# Tuning an antibody Fv against a fungal TUDOR domain protein

The target was a hypervirulence associated protein TUDOR domain-containing protein from Basidiomycota, and the sequence used may be just one domain of it. The site was a largely acidic surface of strands, loops and a little helix, with a few lysines among the carboxylates.

Target sequence: MPTDPQDLQKGDEVSWKWGAGHPKGEVKDVVEDKATITTKRGSEVTRDGSEEDPAVIVKTQNGSDGIKYAHELDGVNPSK

Starting Fv: VH: QVQLQESGPGLVKPSQTLSLTCSFSGFSLSTRNRAIGWIRQPSGKGLEWLAYIRWNDNNNYNPSLKSRLTISKDTSKNQVSLKITSVTAADTAVYFCARSRNNVFRYWGQGTLVTVSS VL: DIQMTQSTSSLSASVGDRVTITCRASQRIDDDVAWYQQKPGKAVKLLIYYADLLKSGVPSRFSGSGSGTDYTLTISSLQQEDFATYFCQQTESLTSTFGQGTKLEIK

Structure prediction before any mutation:
Amino acid sequence: MPTDPQDLQKGDEVSWKWGAGHPKGEVKDVVEDKATITTKRGSEVTRDGSEEDPAVIVKTQNGSDGIKYAHELDGVNPSK
Amino acid sequence: QVQLQESGPGLVKPSQTLSLTCSFSGFSLSTRNRAIGWIRQPSGKGLEWLAYIRWNDNNNYNPSLKSRLTISKDTSKNQVSLKITSVTAADTAVYFCARSRNNVFRYWGQGTLVTVSS
Amino acid sequence: DIQMTQSTSSLSASVGDRVTITCRASQRIDDDVAWYQQKPGKAVKLLIYYADLLKSGVPSRFSGSGSGTDYTLTISSLQQEDFATYFCQQTESLTSTFGQGTKLEIK
Repeated sequence: MPTDPQDLQKGDEVSWKWGAGHPKGEVKDVVEDKATITTKRGSEVTRDGSEEDPAVIVKTQNGSDGIKYAHELDGVNPSK
Repeated sequence: QVQLQESGPGLVKPSQTLSLTCSFSGFSLSTRNRAIGWIRQPSGKGLEWLAYIRWNDNNNYNPSLKSRLTISKDTSKNQVSLKITSVTAADTAVYFCARSRNNVFRYWGQGTLVTVSS
Repeated sequence: DIQMTQSTSSLSASVGDRVTITCRASQRIDDDVAWYQQKPGKAVKLLIYYADLLKSGVPSRFSGSGSGTDYTLTISSLQQEDFATYFCQQTESLTSTFGQGTKLEIK
């Protein structure tokens, strides 16, 4: 996947490796510094993104929020 | 760390051109999906967006003020400039610059007061 | 132009209260709403964007909700430092617009 992390946009479909699967999600935001989400269980998850490897907030297929570094993404389907 | 600071003349006479500078550090405006916007606030009033300048020079202006506004950048100096022509007392306000992505103003300067008076 | 209306210009509350501030868009928007806090003499601070995303470092007592034309900012247990003016903004269009502001004052 030869995409510049800064090309990621809200609405893009992304995937990542989790166990034996490749779950998908929709990009909600791309953050070049600290980003925090709250899980369904109420726990906070933080990623400290950078310009070269931003934190990517995703809406997973089950409707919850996820957060990944851009380098953890293995698929990008642009919305535009 | 991201910082923005506005500078301006403080006092401008009616009919003159108001020139404002936003000096920033901790980032480059050349990075994709970055923009700087100008917002103003007259004393005791709300916020009014004036203009955006983007990494790719796709600029936007508030339609009600468009004929009087010019936004420009000098990426080598990490500066953005806004000019407002033919000022009146209605242009008296605190002027802010802010860095945005997807139209959300994520980092703000402290603002600079400009007074238009004879 | 999409206009944003905050029908309440000021609101009085006590520390510990649950406070809700509302914002209405002149047409449907796709959760493209941001909320800002402004205190006298301080920089404007982003709290919430895309209707419900909390900016990192903002206390968890702040939350956002809404859809379509109706959006809210909620402070679940008001603190002394939360007395400020709050602005909503639509981020849907390139011609950005703000609500008029709601001043939250000590009762």

Every structure and every effect on binding described here came from computation, and none was measured. Binder residues carry H: or L: for the heavy or light chain, and target residues have no prefix. Numbering runs sequentially along each chain.

At the start, the heavy chain faced Gln6, Asp7, Glu32, Asp33 and Glu51, while the light chain met Lys10, Lys28, Lys34 and Ile57. Both reached Asp29. Each variant was built on the best design so far, called the parent sequence, and compared with it.

## 1. H:Arg101

The first variant changed H:arginine 101 to histidine in CDR-H3. The arginine hydrogen-bonded to Gln6 and the Leu8 backbone and lay against Val30. The histidine form was predicted to perform far worse than the parent sequence. No reliable pose emerged, perhaps because histidine lacks arginine's reach and dependable charge.

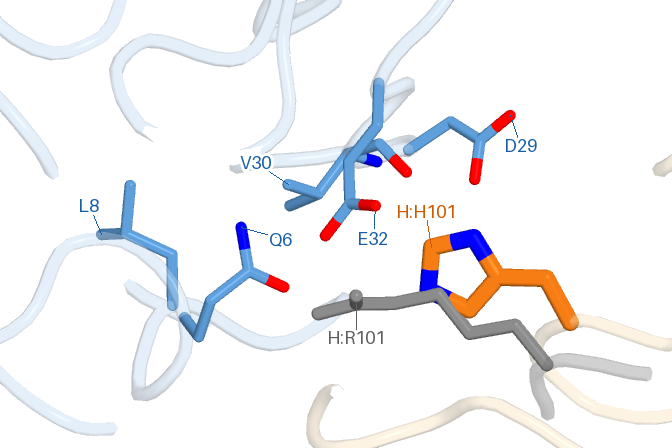
H:arginine 101 (gray) to histidine (orange), with target residues Gln6, Leu8, Val30 and Glu32 in blue. Dashes in these pictures mark polar contacts in a single prediction; some don't hold up in repeat predictions, and the text doesn't count them.

## 2. L:Asp32

In CDR-L1, changing L:aspartate 32 to leucine replaced a salt-bridge partner of Lys10. The computed binding verdict was neutral, and the parent sequence stayed. Leucine only grazed Lys10, so this particular bridge seemed dispensable.

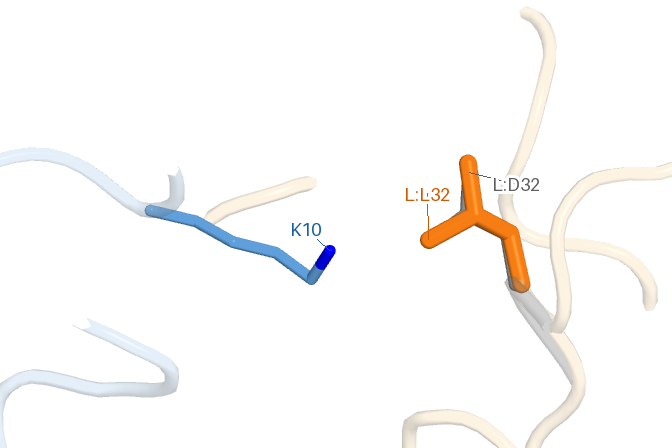
L:aspartate 32 to leucine, beside Lys10.

## 3. H:Arg101 and H:Arg106

This variant combined H:arginine 101 to leucine with H:arginine 106 to histidine. The first arginine engaged Gln6, Leu8 and Val30, and the second, also in CDR-H3, paired with Asp29. The model suggested much lower affinity and could not place the binder with confidence. Removing two positive charges opposite an acidic surface was a plausible cause.

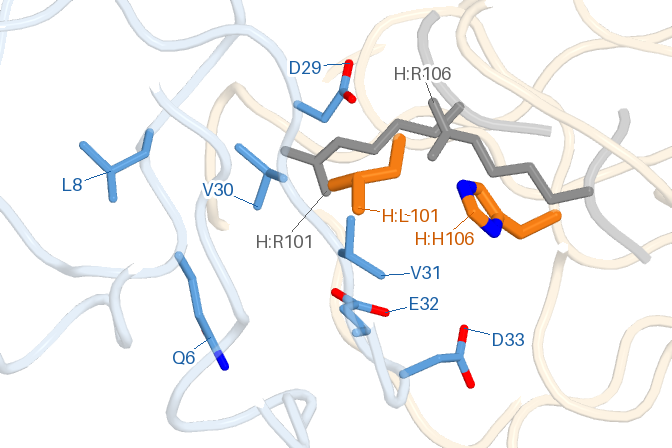
H:arginine 101 to leucine and H:arginine 106 to histidine, with Gln6, Leu8, Asp29 and Val30.

## 4. H:Arg106 and L:Tyr50

Next came H:arginine 106 to leucine and L:tyrosine 50 to asparagine. The arginine bridged to Asp29, while the CDR-L2 tyrosine rested on Lys10, Lys28 and Asp29. The predicted hold on the target loosened sharply. There was no trustworthy pose to inspect, and either change could have been responsible.

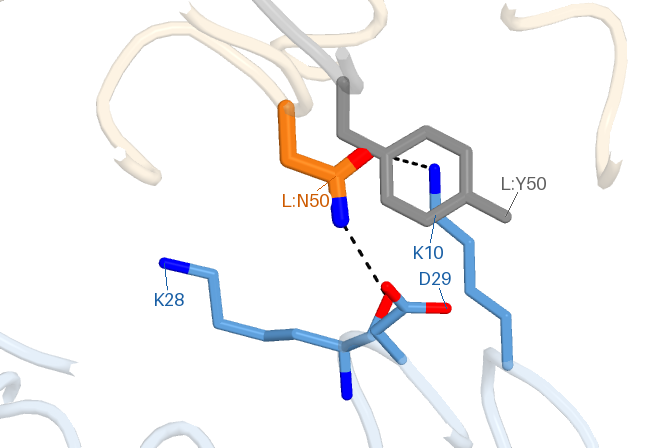
L:tyrosine 50 to asparagine, with Lys10, Lys28 and Asp29.

## 5. L:Tyr50

Changing L:tyrosine 50 to glutamine removed only the ring lying across Lys10, Lys28 and Asp29. In the model, this form performed far worse than the parent sequence. Its pose was uncertain, but the likely lesson was that an amide could not replace a broad aromatic face against the lysine chains.

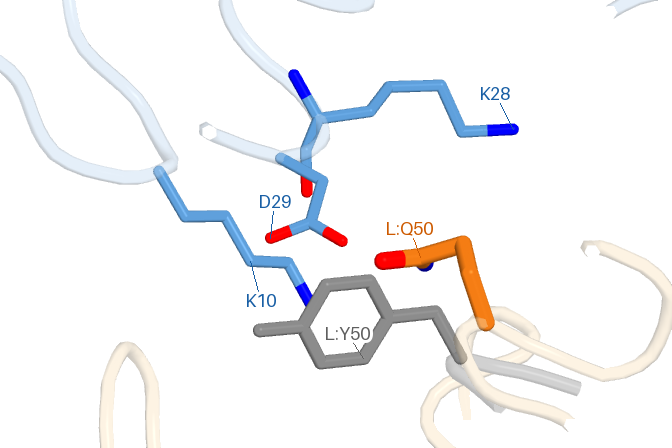
L:tyrosine 50 to glutamine, with Lys10, Lys28 and Asp29.

## 6. L:Asp30 and L:Ser56

Here L:aspartate 30 went to lysine and L:serine 56 to glutamate. The CDR-L1 aspartate brushed Lys10, and the CDR-L2 serine sat against Lys34. The predicted binding verdict was unfavorable, with no dependable pose. Repulsion near Lys10, or between the glutamate and the acidic site, may have contributed.

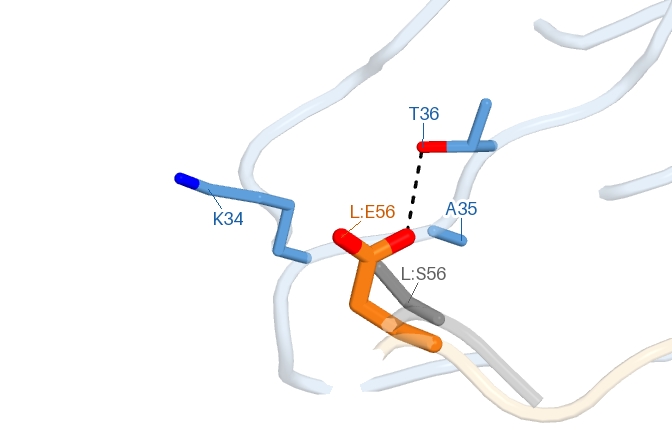
L:serine 56 to glutamate, with Lys34, Ala35 and Thr36.

## 7. L:Asp30

This variant changed L:aspartate 30 to glycine, deleting a side chain that scarcely reached Lys10. The model suggested higher affinity, and the variant became the parent sequence. Glycine made no lasting contact, but the Lys10 salt bridge passed from L:Asp32 to L:Asp31, and L:Leu53 left Ile57. Extra backbone freedom may have let the loop settle differently.

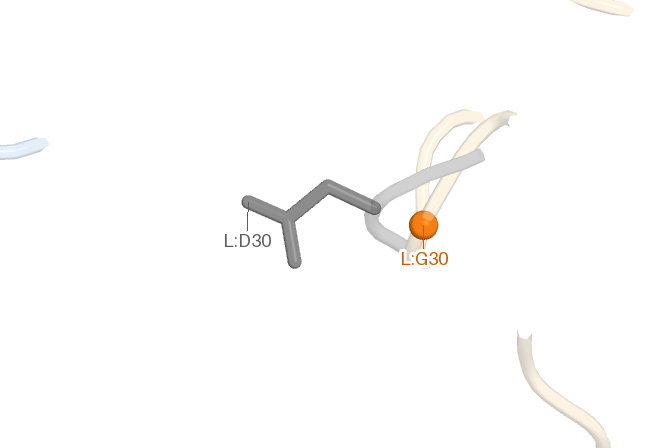
L:aspartate 30 to glycine, with no target residue near enough to show.

## 8. L:Asp52

In CDR-L2, L:aspartate 52 went to glycine. The aspartate had begun in a salt bridge with Lys28, though by now it only skimmed that residue. The modelled hold loosened. Glycine had no stable contact, and H:Arg101 lost a bridge it had acquired to Glu32 while gaining a hydrogen bond to the Gln6 backbone. L:Asp32 regained Lys10, apparently without compensating. A negative charge near Lys28 probably still helped.

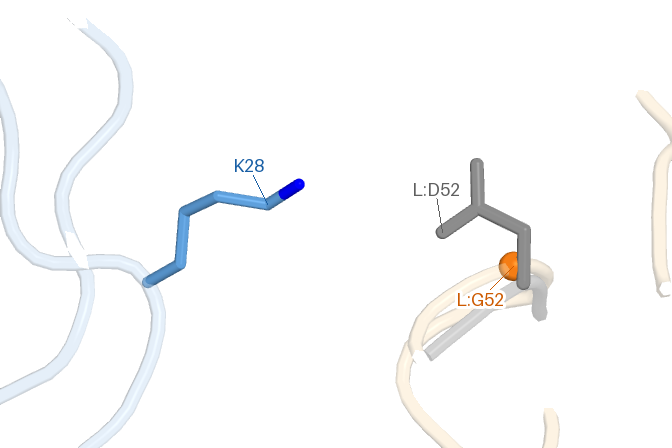
L:aspartate 52 to glycine, beside Lys28.

## 9. H:Ser30 and H:Arg32

Two CDR-H1 changes came together, H:serine 30 to asparagine and H:arginine 32 to lysine. The serine had no regular partner, whereas the arginine lay on Gln6 and Asp7 and bridged to the latter. This form was predicted to outperform the parent sequence and replaced it. H:Lys32 paired with both Asp4 and Asp7 while staying against Gln6, and H:Asn30 remained unengaged. The second bridge was an attractive explanation, although neither change was tested alone.

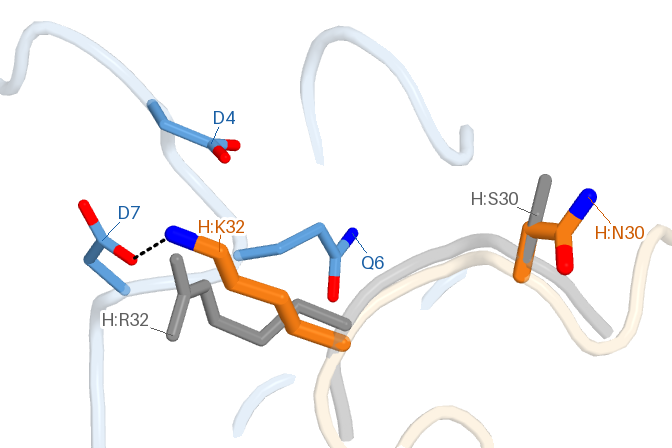
H:arginine 32 to lysine and H:serine 30 to asparagine, with Asp4, Gln6 and Asp7.

## 10. L:Asp31 and L:Tyr49

This variant took L:aspartate 31 to tyrosine and L:tyrosine 49 to arginine. The aspartate paired with Lys10, and the framework tyrosine both leaned on and hydrogen-bonded to Asp29. The computed binding verdict was strongly unfavorable. L:Arg49 did form a salt bridge with Asp29, but L:Tyr31 found no steady partner and the pose shifted, costing heavy-chain contacts with Asp4, Glu32 and Glu51. One new ion pair seemingly could not repay that wider disturbance.

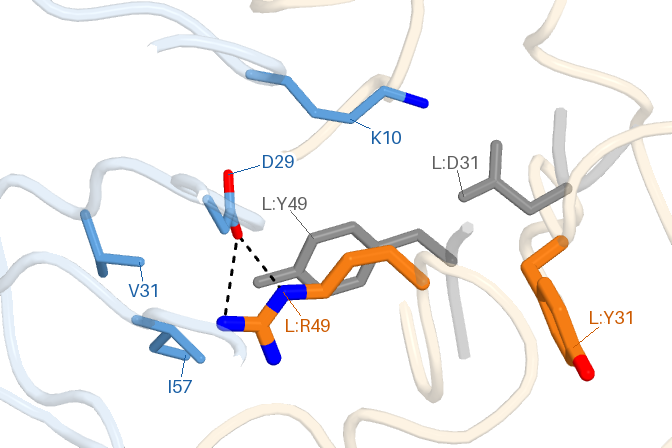
L:tyrosine 49 to arginine and L:aspartate 31 to tyrosine, with Lys10, Asp29, Val31 and Ile57.

## 11. H:Thr31 and H:Ser100

Here H:threonine 31 went to arginine and H:serine 100 to valine. The CDR-H1 threonine touched Gln6 and Glu51 and hydrogen-bonded to the glutamate, while the CDR-H3 serine made no consistent contact. The model suggested higher affinity, and both changes were carried forward. H:Arg31 lay along Glu51 in a salt bridge, H:Asn33 gained a hydrogen bond to Gln6, and L:Ser56 left Lys34. The added charge plausibly suited Glu51, though H:Val100, itself unengaged, could have helped indirectly.

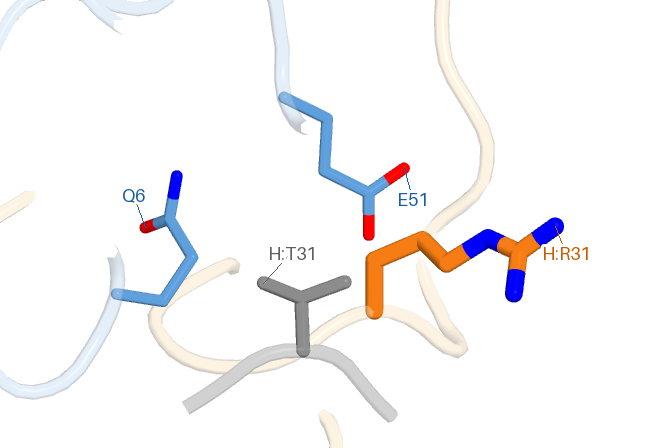
H:threonine 31 to arginine, with Gln6 and Glu51.

## 12. H:Arg34, H:Arg106 and L:Ser56

The changes were H:arginine 34 to tyrosine, H:arginine 106 to tyrosine and L:serine 56 to tryptophan. The arginines bridged to Glu32 and Asp29 respectively, and the serine now touched Ala35 and hydrogen-bonded to Thr36. The predicted hold loosened greatly. Each tyrosine hydrogen-bonded to the arginine's former partner, and the tryptophan covered Lys34, Ala35, Thr36 and Thr46. Among other rearrangements, H:Arg31 replaced H:Arg99 at Glu32, and H:Asn33 and H:Arg101 lost hydrogen bonds to Gln6. Neutral donors and extra surface appeared to be poor substitutes for ion pairs.

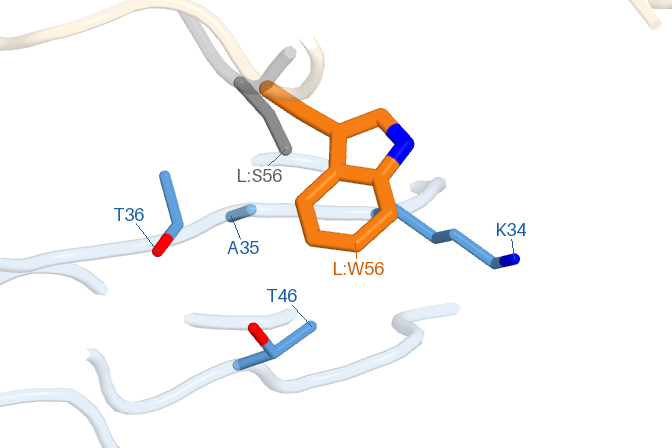
L:serine 56 to tryptophan, with Lys34, Ala35, Thr36 and Thr46.

## 13. L:Asp32

A single change, L:aspartate 32 to tyrosine, replaced a residue now only marginally touching Lys10. The tyrosine form performed far worse than the parent sequence in the calculation. The ring settled on Lys10, but H:Lys32 shifted its packing from Gln6 to Asp7 and H:Asn33 lost a hydrogen bond to Gln6. Accommodating the ring in this background may have disturbed the heavy-chain contacts.

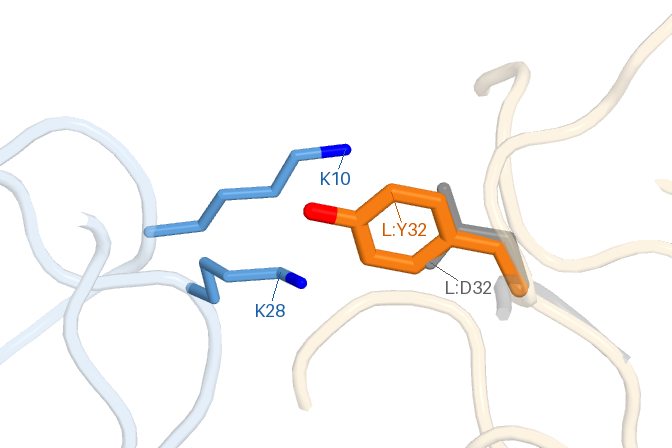
L:aspartate 32 to tyrosine, with Lys10 and Lys28 and the previous binder superposed on the new pose.

## 14. H:Arg101, H:Tyr107 and L:Leu53

This variant joined H:arginine 101 to methionine, H:tyrosine 107 to histidine and L:leucine 53 to methionine. The arginine engaged Gln6, Val30 and Glu32, the CDR-H3 tyrosine hydrogen-bonded to Asp33, and the CDR-L2 leucine was back against Ile57. The model suggested far lower affinity and gave no convincing pose. Methionine cannot reproduce arginine's polar contacts, though the other changes may have shared the blame.

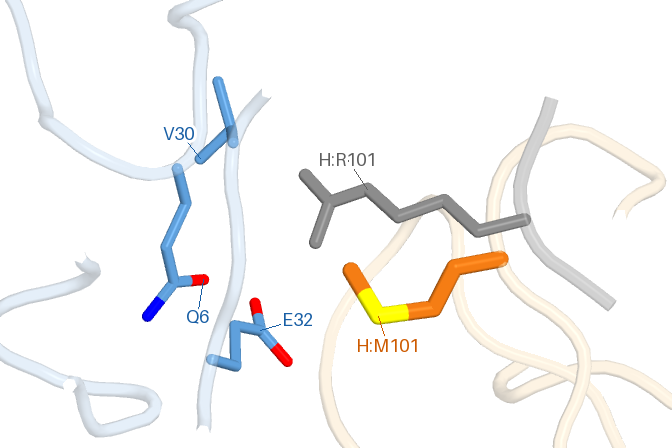
H:arginine 101 to methionine, with Gln6, Val30 and Glu32.

## 15. H:Arg31 and H:Asn33

In CDR-H1, H:arginine 31 went to leucine and H:asparagine 33 to histidine. The arginine paired with Glu51, and the asparagine hydrogen-bonded to both the backbone and side chain of Gln6. The predicted binding verdict was unfavorable. Leucine still touched Glu51 but offered no charge, and histidine kept only the backbone bond. H:Arg101 also lost its bond to Gln6, while L:Ser56 regained Lys34. The thinner polar network probably accounted for the decline.

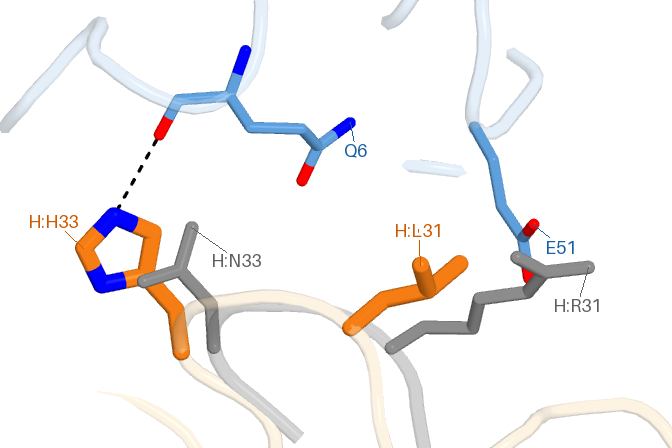
H:asparagine 33 to histidine and H:arginine 31 to leucine, with Gln6 and Glu51.

## 16. H:Val104, L:Asp32 and L:Leu94

The change of L:aspartate 32 to tyrosine returned, alongside H:valine 104 to isoleucine in CDR-H3 and L:leucine 94 to asparagine in CDR-L3. The aspartate grazed Lys10, and the other two had no persistent target contact. The modelled hold tightened, and this became the parent sequence. L:Tyr32 again lay on Lys10, this time without losses at Gln6, while the other new residues stayed unengaged. Since the tyrosine alone had fared badly, one or both companions presumably mattered, but the contacts did not show how.

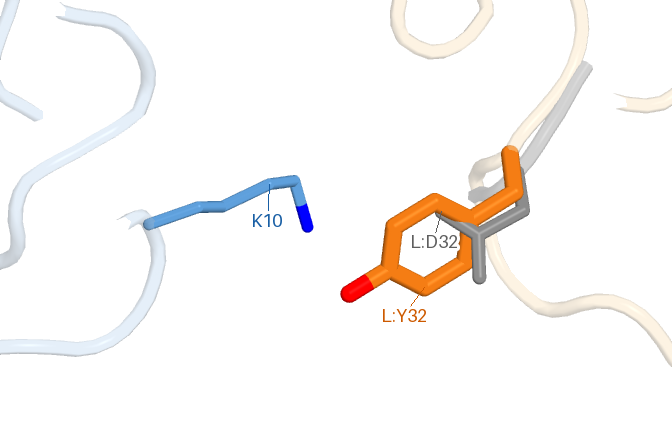
L:aspartate 32 to tyrosine, beside Lys10.

## 17. H:Arg101, H:Asn102 and L:Ser56

Here H:arginine 101 went to phenylalanine, H:asparagine 102 to histidine and L:serine 56 to tyrosine. The arginine linked Gln6, Val30 and Glu32, the asparagine brushed Asp29, and the serine met Ala35 and Thr36. This form was predicted to perform far worse than the parent sequence. Phenylalanine only skimmed Asp29 and Val30, and histidine hardly reached Gln9. H:Lys32 lost Asp4, and H:Asn33 lost both bonds to Gln6. The tyrosine spread over Lys34, Ala35, Thr36 and Thr46, apparently too little to offset the missing polar contacts.

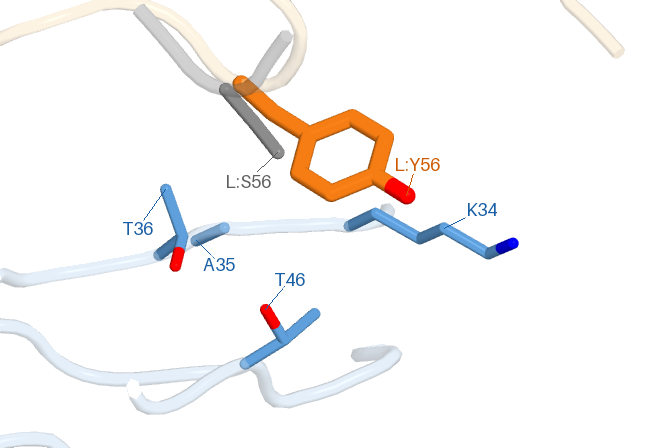
L:serine 56 to tyrosine, with Lys34, Ala35, Thr36 and Thr46.

## 18. H:Arg101, L:Tyr32 and L:Leu53

This variant combined H:arginine 101 to leucine, L:tyrosine 32 to aspartate and L:leucine 53 to tyrosine. The arginine held Gln6, Val30 and Glu32, the tyrosine rested on Lys10, and the leucine now lay against Lys28. The predicted hold loosened drastically, leaving no credible pose. That fitted the other replacements of H:Arg101, although the three effects could not be separated.

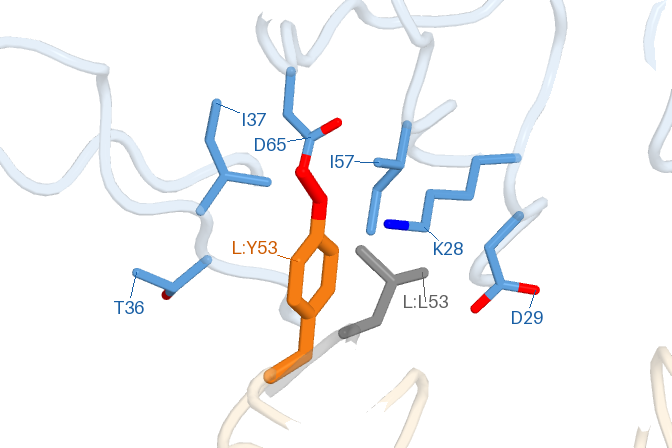
L:leucine 53 to tyrosine, with Lys28, Asp29, Ile57 and Asp65.

## The best design and what the target favored

Variant 16 was the best overall, with a confidently modelled interface and predicted binding far better than at the start. It carried H:Asn30, H:Arg31, H:Lys32, H:Val100, H:Ile104, L:Gly30, L:Tyr32 and L:Asn94.

Final Fv: VH: QVQLQESGPGLVKPSQTLSLTCSFSGFSLNRKNRAIGWIRQPSGKGLEWLAYIRWNDNNNYNPSLKSRLTISKDTSKNQVSLKITSVTAADTAVYFCARVRNNIFRYWGQGTLVTVSS VL: DIQMTQSTSSLSASVGDRVTITCRASQRIGDYVAWYQQKPGKAVKLLIYYADLLKSGVPSRFSGSGSGTDYTLTISSLQQEDFATYFCQQTESNTSTFGQGTKLEIK

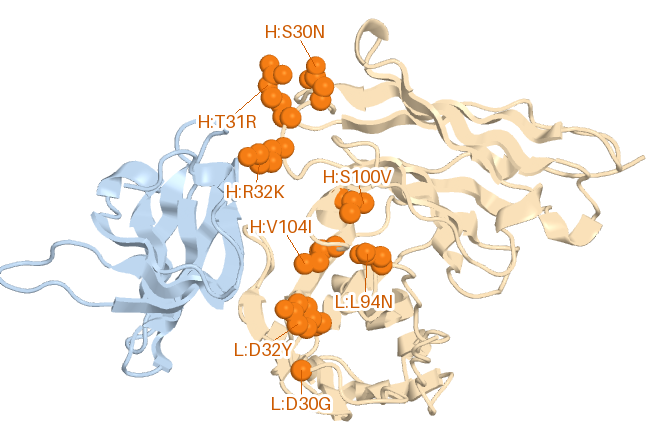
The whole final complex, with the target pale blue, the binder pale orange and side chains that differ from the start as orange spheres.

The predictions favored a positively charged heavy chain against the target's carboxylates: H:Arg31 and H:Arg34 at Glu51, H:Lys32 at Asp4 and Asp7, H:Arg34 and H:Arg99 at Glu32, and H:Arg106 at Asp29. H:Arg101 tied together Gln6, Val30 and Glu32, and every variant lacking it fared far worse. H:Asn33 and H:Tyr107 supplied hydrogen bonds to Gln6 and Asp33.

On the light chain, they favored tyrosines and acids around the lysines. L:Tyr50 had the clearest support, with L:Tyr49 beside it on Asp29, L:Asp31 at Lys10 and L:Asp52 at Lys28. L:Gly30 helped without a contact of its own, whereas L:Tyr32 was favored only with its companion changes.

The predictions argued against neutralizing the interface arginines, trading L:Tyr50 for an amide, or thinning the hydrogen bonds to Gln6. Large aromatics in place of L:Ser56 added surface but did not rescue variants that had given up those charged and polar contacts.